# Mutating an antibody Fv against a CsbD family protein

The target is a CsbD family protein from Kribbella flavida: MGSWGDRRKERKLIEAIEEAGSQKQKWEGAQKAAREAHGLPGRMTAIKGAADGINRAGRAEKAATKKLEKFYRKQAEKDR

The starting Fv, numbered sequentially along each chain: VH: QVQLKESGPGLVQPSQTLSLTCTVSGFSLKVYGINWVRQATGRGLEWMGGVSSRGRTSYNSALKSRLTITRDTSKSQVFLKMHSLQSEDTATYYCARSEHHYFSRDNYMDAWGQGTTVTVSS VL: DIQMTQSPASLSASLGETVTIECRASEDISNYLAWYQQKPGKSPQLLIYNADNLATGVPSRFSGSGSGTQYSLKINSLQSEDVASYFCQHTYSLPLTFGGGTKLELK

Predicted complex (target, then binder):
């Protein structure tokens, strides 16, 4: 592991991934609850809104993963 | 290019300990997790366990008492150790890369090794 | 543990036919389902992830569908290279579990 600054960068990238994953799980829970709320007004809107949340969080998670991958690739280049 | 390769003994005796190594290239074990999956001839796939990108291990409850998964990220290697082998442990053993996030449900296996066949003599 | 039940166990079809393979989960897996193709003598390969997304390089004649507990893999215009075993797998929770597989053969 590199310098103090490099460890801070790594930690922030991992935290971004974990935050996106946590948001995805929250939206998944909301979607499940909405699907089970049979007969209540707004059910289909809530299902769609949760699906949009899942997709946004999923894209954020993948983007943060790519940044972490790039970070480790650059670290490997420095160690050469 | 992402590659995974399993290595270890092809033939072991009953009650012995199996030791397998998964060597990876083209990606970092700090980003992606590794799962171990086995397949007996003509049977389905069985997830044995895995290690996340954060180093957290998890095991199939049926195997947990005799299975240990470890890794060395600096060597790009993941290790499987399984004690008390019996004939029903005869299978092809695969390591496979998956989404690394233990909070993520995108934990599908997008790259597989070629597999290594382990025969437990009767 | 979530059990995955796959049907049929084996299937014979002719070139150019459309085939469908079913996968049922013992509980709602919220589209966290993958399909794998295993050609004879080879490792499994990812075919579809998250129920309906094609993995890179997979021909568009493959498609996935379903929700909740019921999922399907469809192969349009069957080709000779599609002779393989097919497995579903959930990614909803640990442990990860696979369906029992479907062996696809040409008539």

All structures and outcomes here come from computed predictions and their interface score, and none has been confirmed by experiment.

## 1. Heavy V31H

Heavy V31H was inferior to the starting sequence by the score. In CDR-H1, Val31 had nestled against target Leu68, Glu69 and Tyr72. The mutant could not be placed reliably, perhaps because a larger, polar ring suited this partly hydrophobic patch poorly.

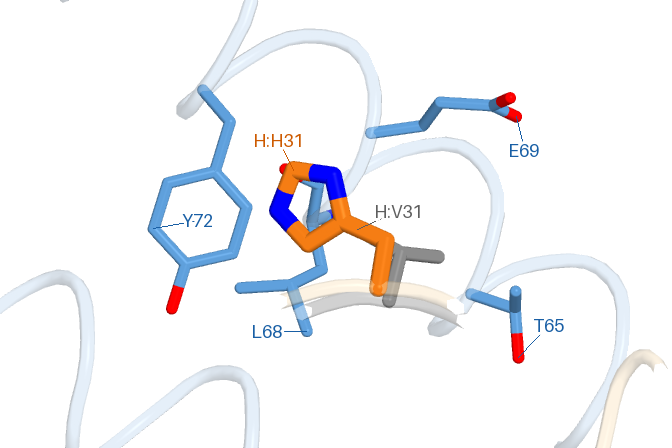
Heavy V31H overlaid on the earlier pose near target Leu68, Glu69 and Tyr72, with the old side chain gray, the new one orange and target residues blue. The close-ups each come from a single predicted structure, whose polar contacts are dashed; the description keeps to bonds found in a majority of the models.

## 2. Heavy R54M + Y102K + D106N

Heavy R54M + Y102K + D106N scored as inferior to the parent sequence. Heavy Arg54 had touched target Ile14 and formed a salt bridge with Glu18, which heavy Tyr102 grazed. Heavy Asp106 had paired with target Lys24, despite lying near the like-charged Glu61. Removing both ion pairs may have hurt, but the mutant's position was uncertain.

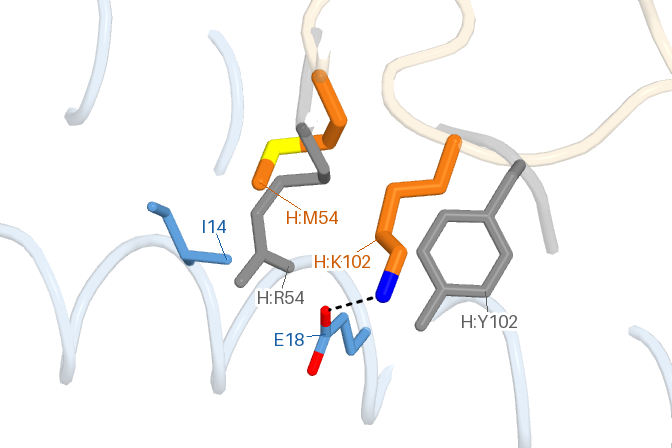
Heavy Y102K and R54M with target Ile14 and Glu18.

## 3. Heavy K30F

The score rated heavy K30F far inferior. Lys30 of CDR-H1 had rested against target Tyr72, and no dependable complex emerged with phenylalanine. An aromatic neighbour evidently did not guarantee a welcome for another ring; the lysine's charge or flexibility may have mattered.

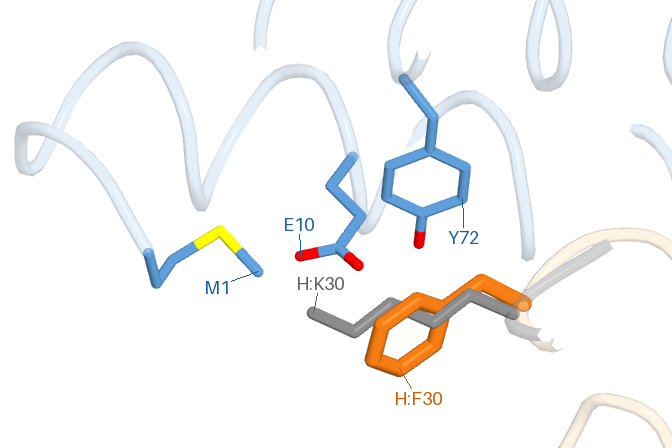
Heavy K30F overlaid on the earlier pose near target Met1, Glu10 and Tyr72.

## 4. Heavy R54A

Heavy R54A was also far inferior by the score, and its binding mode was unresolved. Alanine lacks both the long chain that had reached from CDR-H2 to target Ile14 and the charge that had paired with Glu18. Either loss could have contributed.

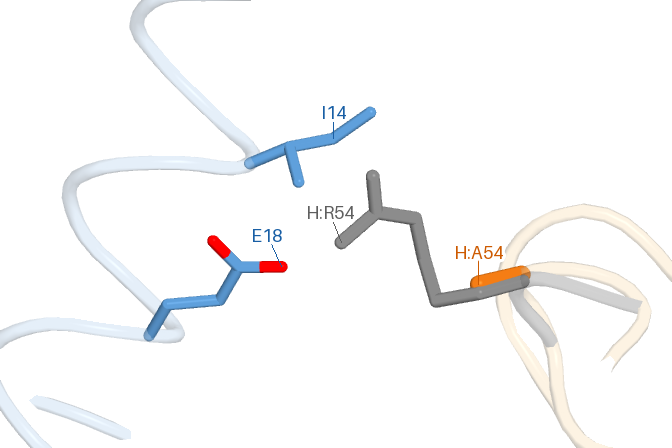
Heavy R54A overlaid on the earlier pose beside target Ile14 and Glu18.

## 5. Heavy Y32N

With heavy Y32N, the design was inferior by the score. Tyr32 of CDR-H1 had lain against target Glu69 and hydrogen-bonded to it. Asparagine can also donate hydrogen bonds but was probably too short to substitute, although the prediction was too uncertain to show this.

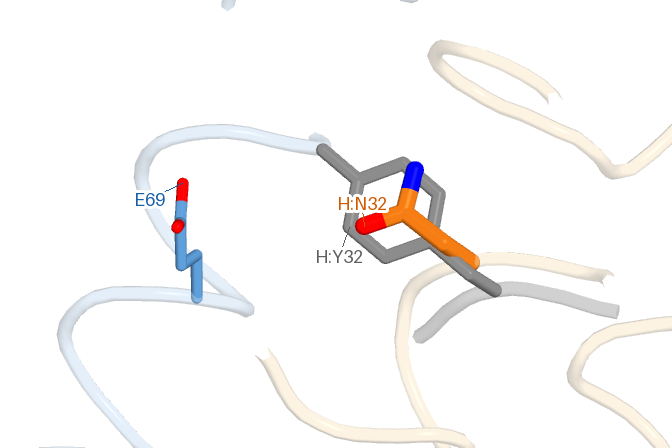
Heavy Y32N with target Glu69.

## 6. Heavy Y32F + F103Y + D106N

Heavy Y32F + F103Y + D106N proved inferior on the score and gave no trustworthy placement. The mutations removed the heavy Tyr32 hydroxyl near target Glu69 and the heavy Asp106 charge opposite target Lys24. They also added a hydroxyl to heavy Phe103, which had only brushed target Gln25. The lost polar interactions were plausible causes, though neither was isolated.

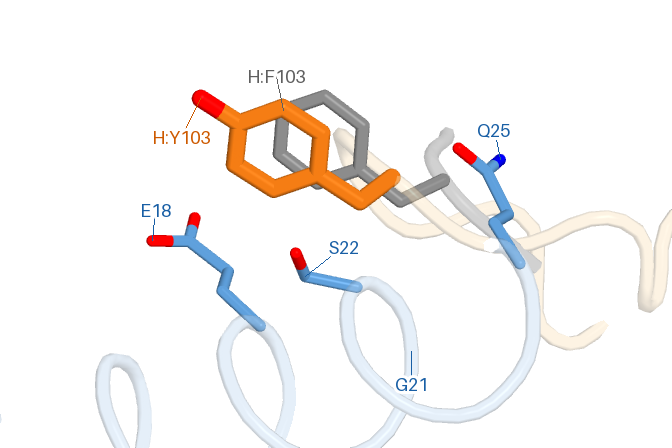
Heavy F103Y with target Glu18, Gly21, Ser22 and Gln25.

## 7. Heavy R54T + H101F + S104I

By the score, heavy R54T + H101F + S104I was far inferior. In CDR-H3, His101 had contacted target Ile17, Glu61 and Thr65, hydrogen-bonding to the last, while Ser104 skimmed target Lys24. The mutant's contacts could not be established. Given design 4, shortening heavy Arg54 might have been enough to explain the drop.

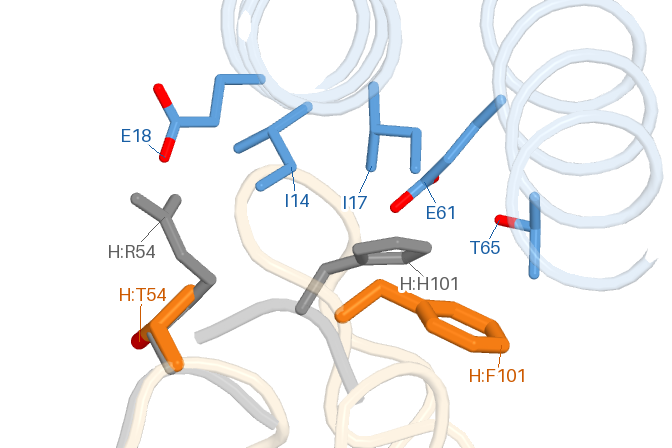
Heavy H101F and R54T overlaid on the earlier pose near target Ile14, Ile17, Glu18, Glu61 and Thr65.

## 8. Light S30I

Light S30I was superior by the score, and this design became the parent sequence. Ser30 of CDR-L1 had made only glancing contact with target Arg35, whereas isoleucine settled against Gln31. The branched hydrocarbon probably covered more surface, since even polar side chains such as glutamine offer methylene groups for packing.

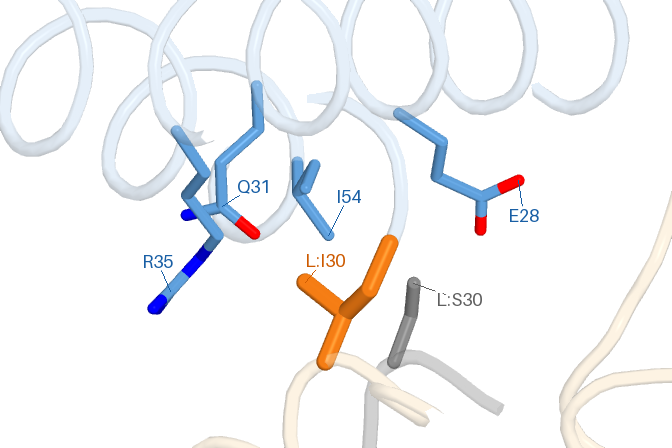
Light S30I with target Glu28, Gln31, Arg35 and Ile54.

## 9. Heavy F103W + D106L and light D28N

Heavy F103W + D106L with light D28N scored as far inferior to the new parent sequence. Heavy Phe103 had lain over target Gly21, while heavy Asp106 and light Asp28 had formed salt bridges with target Lys24 and Arg35, respectively. Neutralizing both aspartates may have cost more than the larger ring could supply, but no reliable arrangement was predicted.

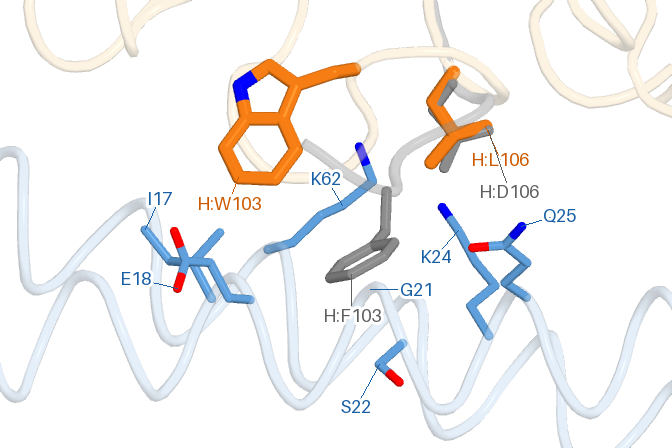
Heavy F103W and D106L overlaid on the earlier pose near target Gly21, Lys24 and Gln25.

## 10. Heavy S28A + H101Y + R105Y

Heavy S28A + H101Y + R105Y was inferior by the score. Heavy Ala28 kept little of the serine's contact with target Tyr72. Heavy Tyr101 met target Ile17 and Glu18, giving up the Glu61 contact and the Thr65 hydrogen bond. Heavy Tyr105 lay against target Gln25 and Glu28 but lacked the arginine's salt bridge to Glu28. The added packing apparently did not offset these losses.

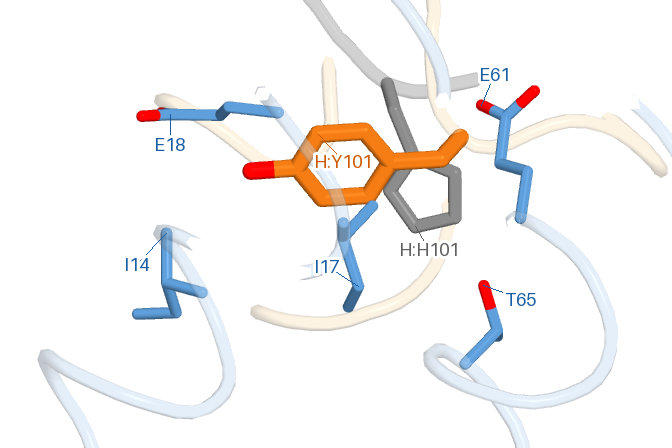
Heavy H101Y with target Ile17, Glu18, Glu61 and Thr65.

## 11. Heavy R54G + H101T + F103W

The score judged heavy R54G + H101T + F103W inferior. Heavy Gly54 lost the contact with target Ile14, and heavy Thr101 merely grazed target Glu61, leaving Ile17 and Thr65. Heavy Trp103 spread over target Glu18 as well as Gly21, but shrinking two interface side chains seemed to outweigh enlarging one.

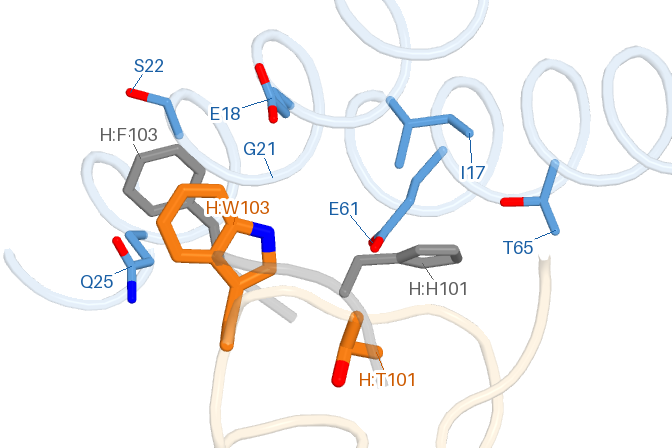
Heavy F103W and H101T with target Ile17, Glu18, Gly21, Glu61 and Thr65.

## 12. Heavy S28F

Heavy S28F came out superior by the score and joined light S30I in the parent sequence. Serine at this CDR-H1 position had touched only target Tyr72, while phenylalanine also reached Arg73 and Ala76. The broad ring probably helped by covering more of the helix face.

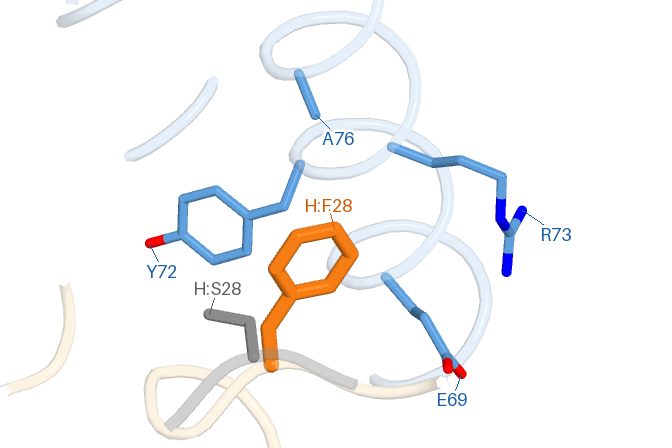
Heavy S28F with target Tyr72, Arg73 and Ala76.

## 13. Heavy H101F + F103N and light Y92W

Heavy H101F + F103N with light Y92W was superior by the score, and all three mutations entered the parent sequence. Heavy Phe101 gave up the hydrogen bond to target Thr65 but kept contact with Ile17, a suitably nonpolar partner. Heavy Asn103 met target Gln25, whereas the phenylalanine had made no persistent contact in the preceding parent sequence.

In CDR-L3, Trp92 traded the tyrosine's hydrogen bond to target Lys32 for packing against Glu28 and Lys32, and light Ile30 gained contact with target Arg35. No single mutation could be credited, but heavy H101F, also present in design 7, was tolerated in this combination.

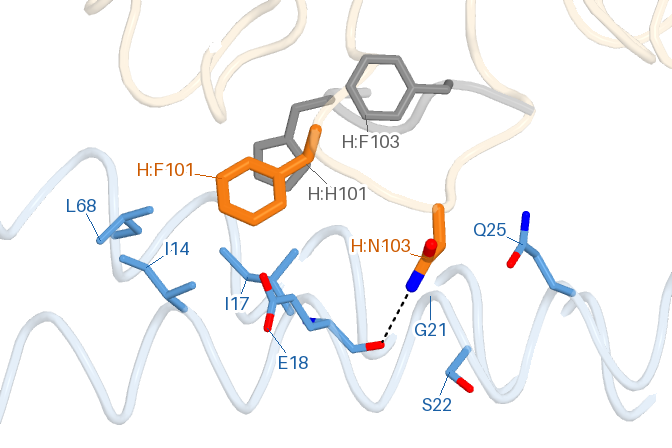
Heavy H101F and F103N with target Ile17, Glu18, Gly21 and Gln25.

## 14. Heavy K30R + S53L + S104P

Heavy K30R + S53L + S104P was inferior to that parent sequence by the score. Heavy Arg30 stayed against target Tyr72 and added a salt bridge to Glu10. Heavy Leu53 only brushed target Ile17 and Leu68, where serine had made no lasting contact. Heavy Pro104 exchanged faint contacts with target Lys24 and Glu61 for one with Gln25. These contacts did not explain the decline, though proline may have constrained CDR-H3.

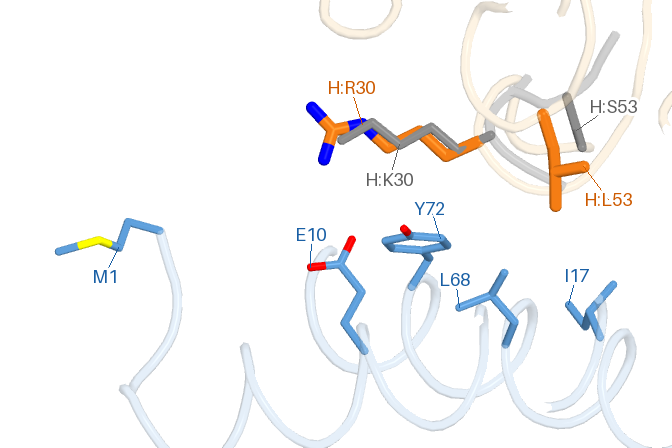
Heavy K30R and S53L with target Glu10, Ile17, Leu68 and Tyr72.

## 15. Heavy F28Y + N103H and light E27W

On the score, heavy F28Y + N103H with light E27W was inferior. Heavy Tyr28 preserved the contacts with target Tyr72 and Arg73, but heavy His103 lost hold of target Gln25. Light Trp27 scarcely reached target Lys32, with which the glutamate had formed a salt bridge. These losses probably outweighed a new contact between light Tyr32 and target Lys24.

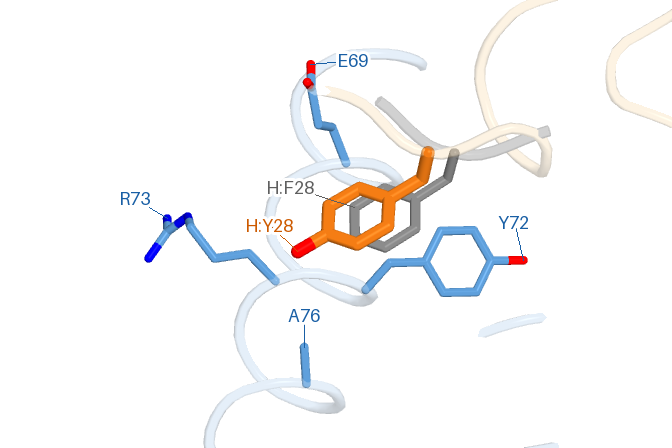
Heavy F28Y with target Glu69, Tyr72, Arg73 and Ala76.

## 16. Heavy F101Y

Heavy F101Y scored about level with the parent sequence and was not retained. Both rings rested against target Ile17, so the hydroxyl appeared to add little. This also suggested that tyrosine here had not been the main problem in design 10.

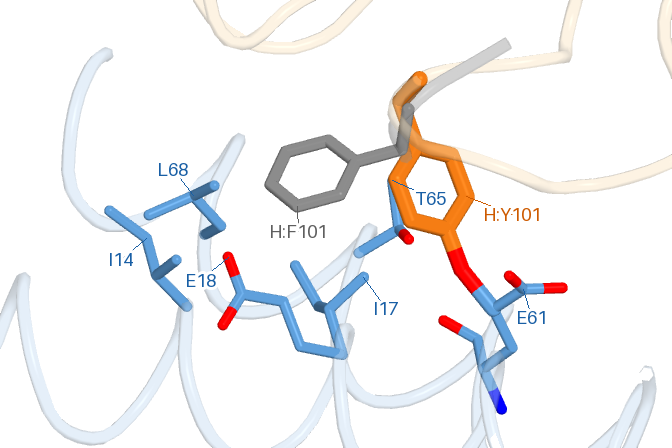
Heavy F101Y with target Ile14, Ile17, Glu18 and Thr65.

## 17. Heavy K30R

Heavy K30R alone was comparable by the score, so lysine stayed. Arginine kept the contact with target Tyr72 and again paired with Glu10, showing that an extra salt bridge need not bring a gain. The decline in design 14 therefore probably involved heavy S53L, S104P or both.

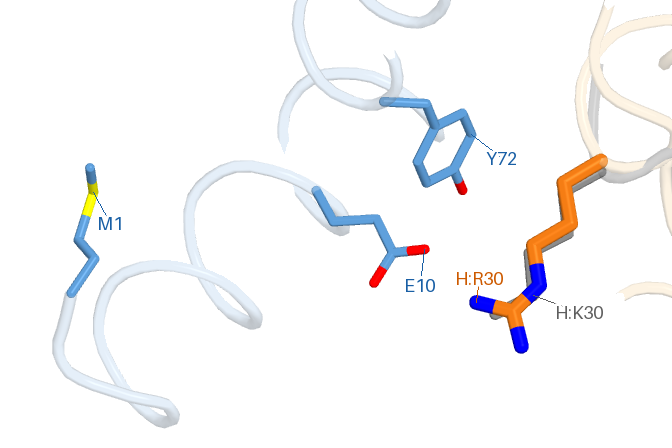
Heavy K30R with target Met1, Glu10 and Tyr72.

## What the predictions favored

Design 13 was the best overall, far superior to the start by the score and with a confidently predicted interface. It carried heavy S28F + H101F + F103N and light S30I + Y92W.

Its sequence was: VH: QVQLKESGPGLVQPSQTLSLTCTVSGFFLKVYGINWVRQATGRGLEWMGGVSSRGRTSYNSALKSRLTITRDTSKSQVFLKMHSLQSEDTATYYCARSEHFYNSRDNYMDAWGQGTTVTVSS VL: DIQMTQSPASLSASLGETVTIECRASEDIINYLAWYQQKPGKSPQLLIYNADNLATGVPSRFSGSGSGTQYSLKINSLQSEDVASYFCQHTWSLPLTFGGGTKLELK

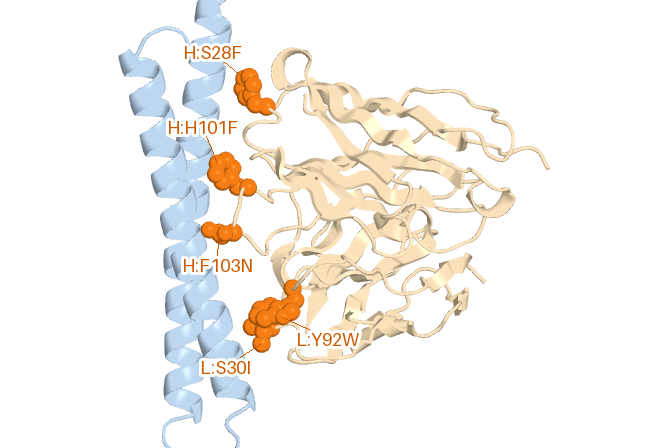
The whole final complex, with the target pale blue, the binder pale orange and side chains that differ from the start shown as orange spheres.

The predictions favored larger nonpolar side chains where two serines had covered little surface: heavy Phe28 against target Tyr72 and Arg73, and light Ile30 against target Gln31, Lys32 and Arg35. Heavy 101 accepted phenylalanine or tyrosine beside target Ile17. Heavy Asn103 at target Gln25 and light Trp92 at target Glu28 and Lys32 were supported only as part of a combination.

The preferred CDR-H1 kept lysine or arginine at position 30, compact Val31 against target Leu68, Glu69 and Tyr72, and Tyr32 hydrogen-bonded to target Glu69. Heavy Arg54 remained beside target Ile14 without its original salt bridge, and every design replacing it was inferior.

Complementary charges completed the modelled interface: heavy Arg105 with target Glu28, heavy Asp106 with target Lys24, light Glu27 with target Lys32, and light Asp28 with target Arg35. Light Tyr32 also hydrogen-bonded to target Glu28. Designs neutralizing these binder charges were all inferior, although each carried other mutations too.

Overall, the predictions favored adding packing while preserving these ion pairs, and avoiding phenylalanine at heavy 30, histidine at heavy 31, asparagine at heavy 32 and short side chains at heavy 54.